The target is a prolyl oligopeptidase family protein from an unclassified Flavobacterium, possibly a single domain of it. The site spans a strand and the helices and loops around it.

Target sequence: MCGHSFGGYEANFIITQSDIFAAAVSGAGISDTTGFYFNISKNGTFQSEMWRFESQQWRMGKSLYEDKKGYIQSSPIINAEKNKTPLLLWAGKQDRVVPYAQSISYYLAMRKLQVKSIMLVYPKEDHTLENPSNKEDLSRRMMDWFDYFLKRKSDSEWISTGTSID

The starting design is a 78-residue minibinder: MIMINEIPLSKVPKDRKKIDEGRSHKVFMLKDGSLLLLMKEPSGVIEAYVIKIEEFDDGEEVVEEVLELVEEMERRHH

Co-folded model of the target and the binder:
Amino acid sequence: MCGHSFGGYEANFIITQSDIFAAAVSGAGISDTTGFYFNISKNGTFQSEMWRFESQQWRMGKSLYEDKKGYIQSSPIINAEKNKTPLLLWAGKQDRVVPYAQSISYYLAMRKLQVKSIMLVYPKEDHTLENPSNKEDLSRRMMDWFDYFLKRKSDSEWISTGTSID
Amino acid sequence: MIMINEIPLSKVPKDRKKIDEGRSHKVFMLKDGSLLLLMKEPSGVIEAYVIKIEEFDDGEEVVEEVLELVEEMERRHH
């Protein structure tokens, strides 16, 4: 299971609802819908994300205050205790669409719940990786992640030595 | 790229040099150039993270990027 942006949110959420996945990767994904609702996108419009929730990708049809339960129930971080799937998180530190703090918060939740998770931060990247060496690095890390958990390859030292406790 | 991994307290290297600290955290430099973050929760529980810096034209800039990241992590520990 992997995704970026809205797909990153979907990956963050779906692993709290199903245990059929051996591993997941989430890039630049929302983890806290209530916190993101008031975020102001800096991609040239300076619009709050409220419009995305009310009418676009999420199609909630209502403001946060008109449907608090719906916004909370769709928030990955509120459901995080249900997740047991190993999660690789990545984000650009300069992301002006989905603040990297959304990924940091979810990483800390995974750590608190003792779920296998690693966080990759690309300091000079925005919402989408643009630097060719960063694109290559991420592709290699994702391949290693799935090889480790799906194919049981144990030669990715950055995954095995970074394991916390059992 | 900056990689963050949690490690067990039993594996925290003793050979380390403190380079920064904040309200509830301390940052150390390790011999291999990695950084060690010790974060203290309000409960008193201490968490340890190794932060590796890979493929970065280094210097003060990358350390500053890591220290900003550490502050973000501390803010999320409420």
């Amino acid at each position: 299971m992997c995704g970026h942006s809205f797909g990153g949110y979907e990956a963050n959420f779906i692993i709290t609802q199903s245990d059929i996945f051996a591993a997941a990767v989430s890039g630049a994904g929302i983890s806290d819908t209530t916190g993101f609702y008031f975020n102001i996108s800096k991609n040239g419009t300076f619009q709050s994300e409220m419009w995305r929730f009310e009418s676009q990708q999420w199609r909630m049809g209502k403001s946060l205050y008109e449907d608090k339960k719906g916004y909370i129930q769709s928030s990955p971080i509120i459901n995080a205790e249900k997740n047991k799937t190993p999660l690789l998180l990545w984000a650009g530190k300069q992301d002006r669409v989905v603040p990297y703090a959304q990924s940091i918060s979810y990483y800390l939740a995974m750590r608190k719940l003792q779920v296998k998770s690693i966080m990759l931060v690309y300091p000079k990247e925005d919402h989408t990786l643009e630097n060719p060496s960063n694109k290559e690095d991420l592709s290699r890390r994702m391949m290693d992640w799935f090889d480790y958990f799906l194919k049981r390859k144990s030669d990715s030292e950055w995954i095995s030595t970074g394991t916390s406790i059992d | 790229m900056i990689m963050i991994n949690e490690i067990p307290l039993s594996k925290v290297p003793k050979d380390r040099k403190k380079i920064d600290e904040g309200r509830s955290h301390k940052v150390f430099m390790l011999k291999d150039g990695s950084l060690l973050l010790l974060m203290k929760e309000p409960s008193g529980v201490i968490e340890a993270y190794v932060i590796k810096i890979e493929e970065f034209d280094d210097g003060e800039e990358v350390v500053e990027e890591v220290l900003e990241l550490v502050e973000e992590m501390e803010r999320r520990h409420h």

All structures and binding outcomes here come from computational prediction, not measurement. Names such as V121 denote target residues, while binder residues are given by position. Each design is compared with the parent sequence, the best so far.

The first design changes E to N at position 6, E to K at position 65 and E to R at position 72. These glutamates pair with R111, pair with K93 and rest against Y100 and A101, respectively. The edits are predicted to reduce affinity greatly. No reliable binding arrangement emerges, perhaps because acids are removed opposite basic residues.

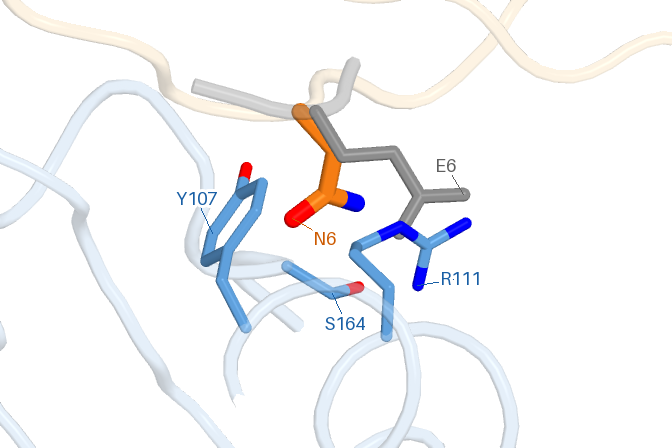
E to N at position 6 near Y107 and R111, with the old side chain gray, the new one orange and target residues blue. Only one of the repeated predictions is pictured each time, with dashes for its possible hydrogen bonds; some don't hold up in repeat predictions, and the text doesn't count them.

The next design combines I to Y at position 2, N to D at position 5 and R to M at position 76. The isoleucine pairs its backbone with V121, the asparagine touches I118 and G162, and the arginine grazes L108 and its neighbors. In binding, the result is presumably far inferior to the parent sequence. The model cannot place it confidently; a charge beside nonpolar I118 is one possible cause.

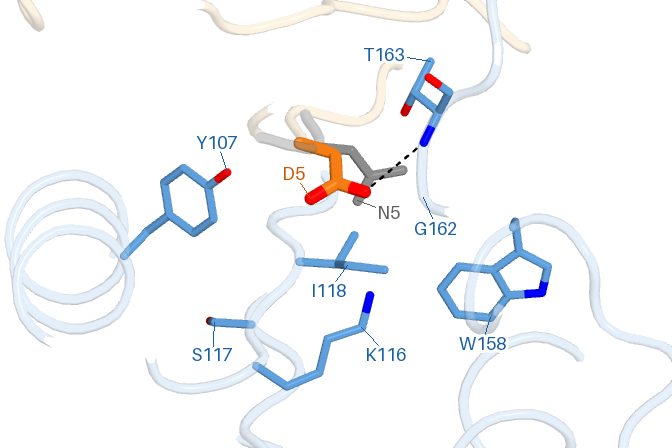
N to D at position 5, near I118, W158 and G162.

Another design makes three helix edits: E to W at position 61, E to K at position 65 and M to S at position 73. The glutamates form salt bridges with K124 and K93, and the methionine brushes I104 and L108. As a result, much predicted affinity is lost. The complex is uncertain, and lysine facing K93 is again a suspect.

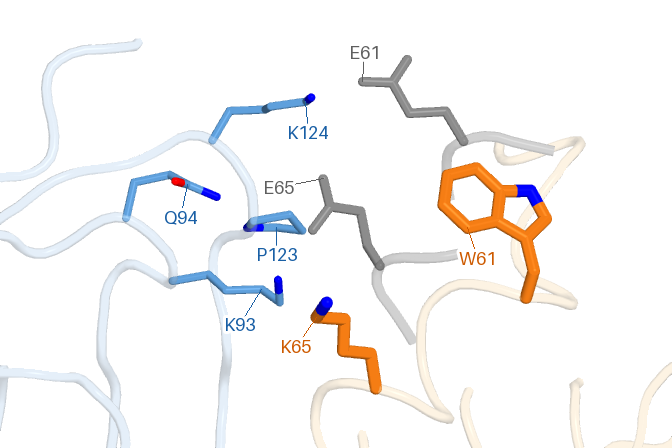
E to W at position 61 and E to K at position 65, overlaid on the parent pose near K93 and K124.

N to F at position 5 comes with E to F at position 41, replacing the asparagine beside I118 and G162 and a glutamate paired with R111 and K112. The pair can be thought of as an upgrade to predicted binding, and becomes the parent sequence. The ring at position 5 lies against T161 and G162, the other only skims K112, and positions 8 and 10 reach D166. Glycine may leave room for a flat ring, though neither edit is tested alone.

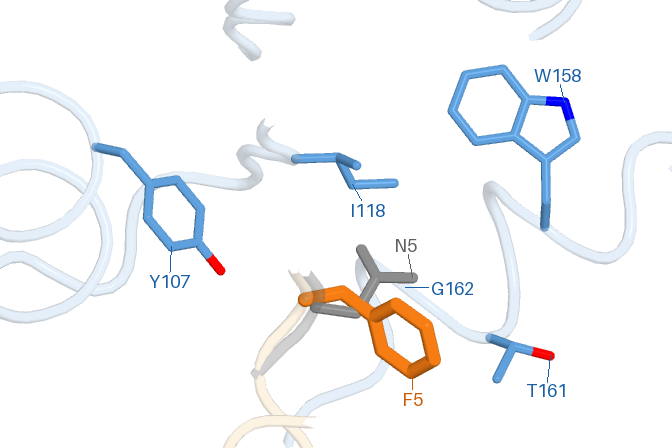
N to F at position 5, near W158, T161 and G162.

M to A at position 1 and L to K at position 69 replace residues that contact L120, Y122 and R141, and V121, respectively. Modelled binding is sharply down against the parent sequence. No dependable pose is found, plausibly because both edits give up hydrophobic packing.

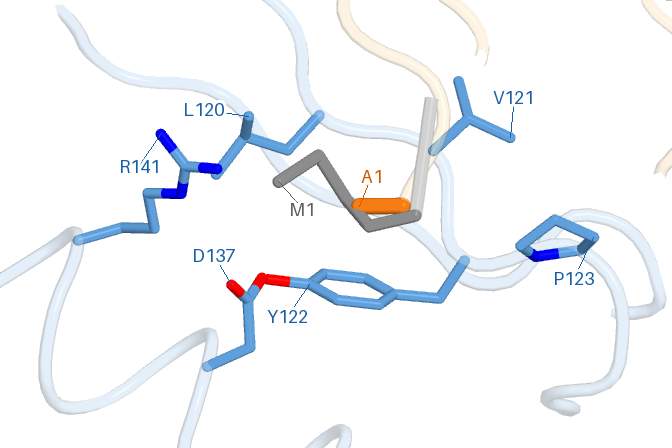
M to A at position 1, near L120, Y122 and R141.

E to K at position 68 reverses a charge paired with K93. Following this edit, the complex shows essentially unchanged predicted binding, and the parent sequence stays. The lysine only grazes K93 and Y100, suggesting that this salt bridge is dispensable.

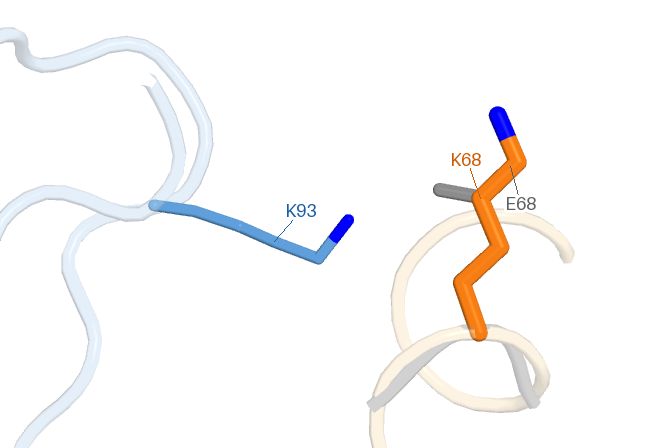
E to K at position 68, beside K93.

E to K at position 68 returns, still replacing a partner of K93, with K to R at positions 17 and 26, neither of which steadily touches the target. This design is predicted to enhance affinity and becomes the parent sequence. None of the new side chains holds a lasting contact, although position 4 gains I104 and position 58 gains K93. The contacts do not readily explain the gain.

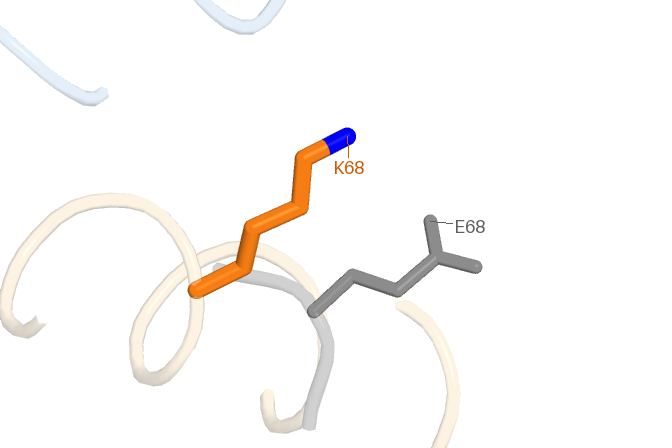
E to K at position 68, with the earlier binder overlaid on the new pose.

E to S at position 6 alters a residue that forms a salt bridge with R111 and a backbone hydrogen bond with Y107. The edit presumably leaves the binder inferior to the parent sequence. Serine keeps the backbone bond and hydrogen-bonds to R111, so the missing negative charge is the likely cost.

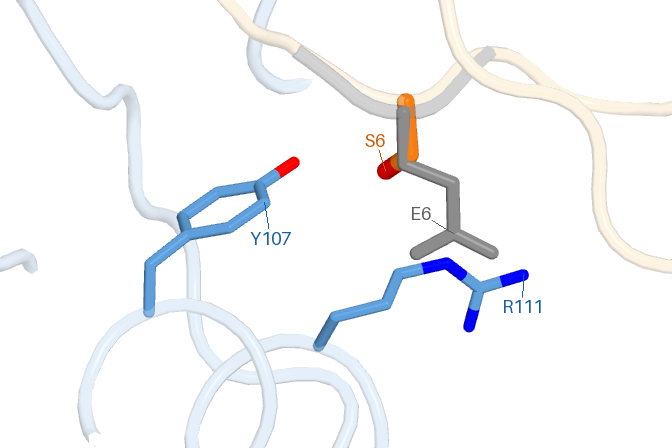
E to S at position 6, near Y107 and R111.

The following design joins F to R at position 5, L to R at position 9 and F to E at position 56. The old residues touch G162, D166 (through the backbone), and P123 and K124, respectively. Predicted affinity is lost by a wide margin. The binder shifts: position 5 hydrogen-bonds to the W158 backbone and touches T161, while the other two disengage. Replacing hydrophobic residues with charges probably loosens the fit.

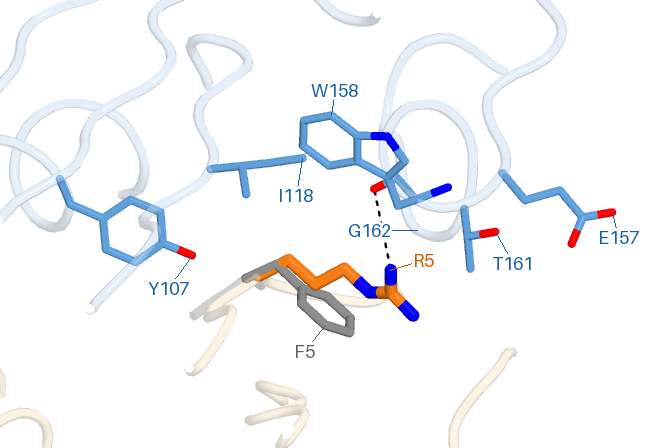
F to R at position 5, near W158, T161 and G162.

I to L at position 4 accompanies D to Q at position 20 and F to M at position 41. The isoleucine nestles against I104, Y107 and M119, the aspartate has no steady partner, and the phenylalanine skims K112. The set amounts to a downgrade in predicted binding. Leucine loses I104, the other new residues hold no contact, and position 54 parts from R141; either loss could contribute.

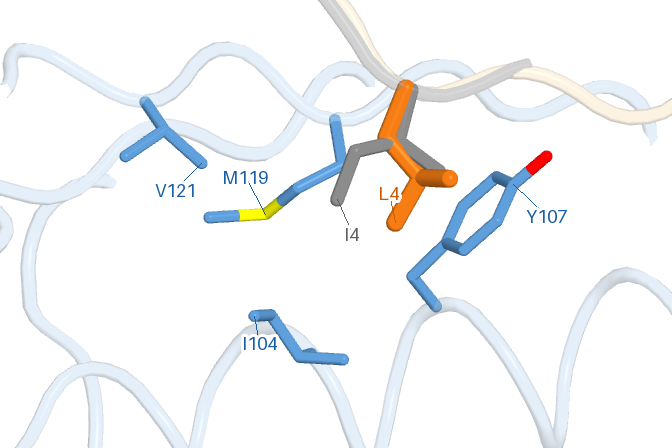
I to L at position 4, among I104, Y107, M119 and V121.

Next come I to A at position 2, P to M at position 8 and V to A at position 62. The old residues meet V121 and P123, the S164–D166 loop and, faintly, Y100. Computed binding is far below that of the parent sequence. No pose is trustworthy, perhaps because alanine favors a strand less than isoleucine does, or because proline braces its loop.

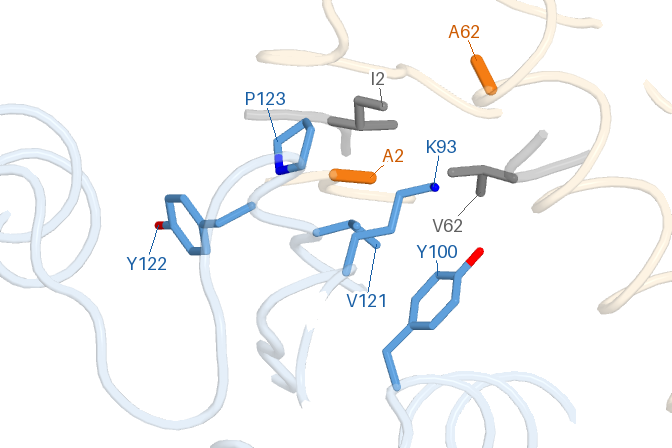
I to A at position 2 and V to A at position 62, overlaid on the parent pose near Y100, V121 and P123.

M to G at position 1, E to Q at position 6 and E to I at position 65 replace residues contacting L120 and Y122, Y107 and R111, and Y100, respectively. Following these edits, the modelled complex shows impaired binding. Glycine loses L120, and glutamine keeps only neutral contacts with R111 and Y107. These losses may outweigh the isoleucine's packing against K93 and V121.

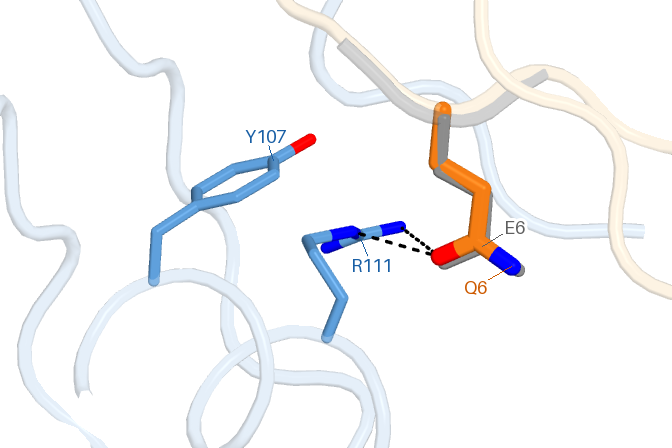
E to Q at position 6, near Y107 and R111.

E to L at position 54 replaces a loop residue that pairs with R141 but also lies near the like-charged D137. It is predicted to reduce affinity greatly. Leucine scarcely reaches R141, which suggests that the salt bridge outweighs any repulsion.

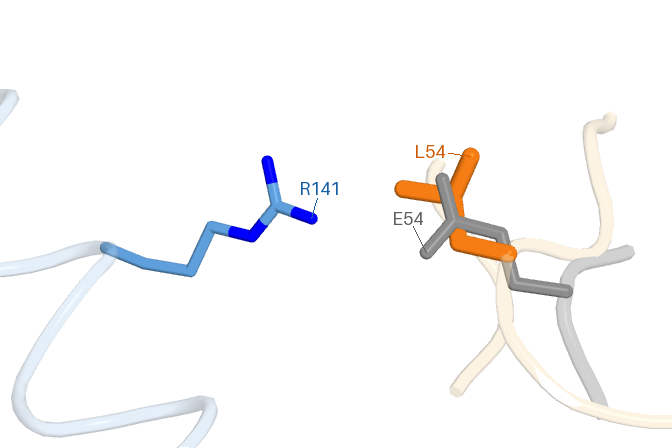
E to L at position 54, beside R141.

I to L at position 4 is then made alone, at the contact with I104, Y107 and M119. It presumably makes the binder far inferior to the parent sequence. Leucine keeps Y107 and the backbone pairing with M119, but again misses I104. Isoleucine's branching near the backbone probably suits this strand better, though the contacts do not explain why leucine costs more alone.

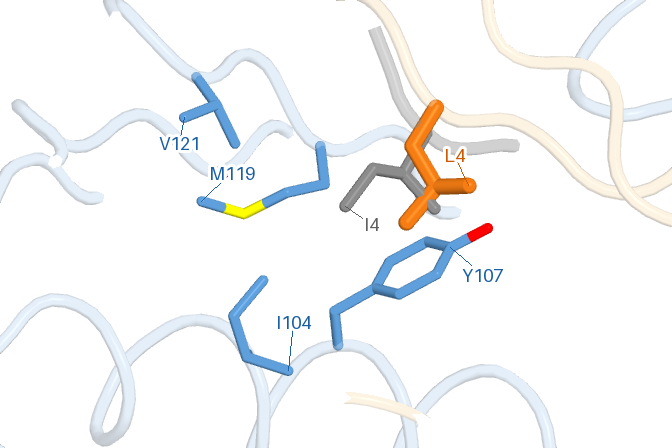
I to L at position 4, made alone, near I104, Y107 and M119.

F to E at position 5 and V to L at position 66 alter contacts with G162 and L108. As a result, a large share of predicted affinity is lost. The binder has no well-defined placement, echoing the earlier acid at position 5, though the leucine may also contribute.

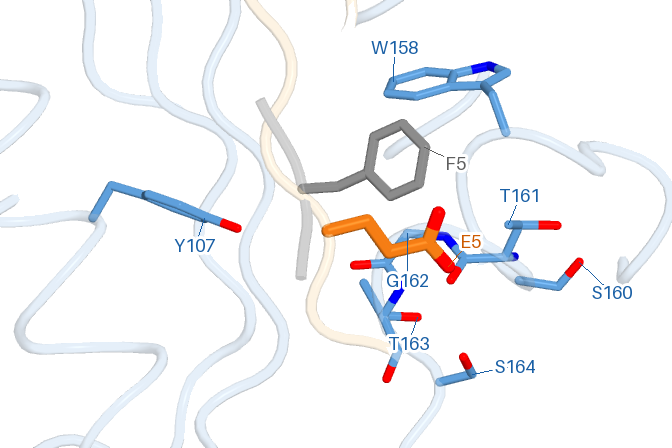
F to E at position 5, overlaid on the parent pose near W158, T161 and G162.

E to V at position 65 replaces a glutamate that now rests on Y100 and no longer pairs with K93. This counts as an upgrade to predicted binding and is carried forward. Valine lies against K93 and V121, probably suiting the lysine's hydrocarbon stem and the nonpolar strand residue. Isoleucine makes the same contacts, but its effect is entangled with other edits.

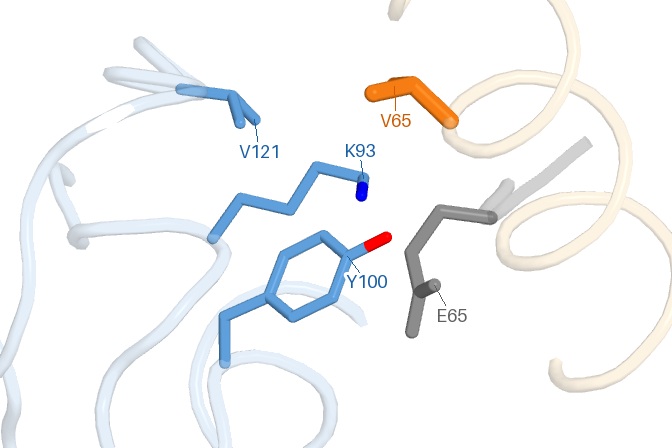
E to V at position 65, with the earlier binder overlaid on the new pose, near K93, Y100 and V121.

This design is the best overall, with a confidently modelled interface and predicted binding far above the start. It carries F at positions 5 and 41, R at positions 17 and 26, V at position 65 and K at position 68.

Final sequence: MIMIFEIPLSKVPKDRRKIDEGRSHRVFMLKDGSLLLLMKFPSGVIEAYVIKIEEFDDGEEVVEVVLKLVEEMERRHH

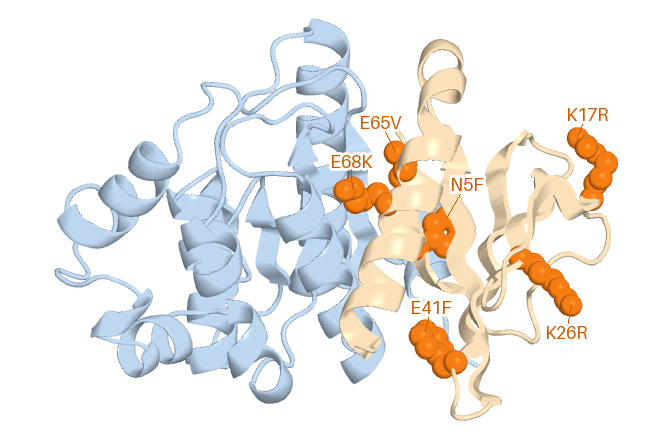
The final complex, with the target pale blue, the binder pale orange and the changed side chains as orange spheres.

For this target, the predictions favor a binder strand whose backbone pairs with V121 and M119 through positions 2 and 4, with isoleucine rather than leucine at position 4. They favor acids at positions 6 and 54, facing R111 and R141, and a small hydrophobic residue at position 65. Less certainly, since these positions change only in combinations, they favor methionine at position 1, isoleucine at position 2, an aromatic ring at position 5, proline at position 8 and hydrophobic residues at positions 56 and 69. On similarly indirect evidence, charge at position 5 and lysine at position 65 are best avoided.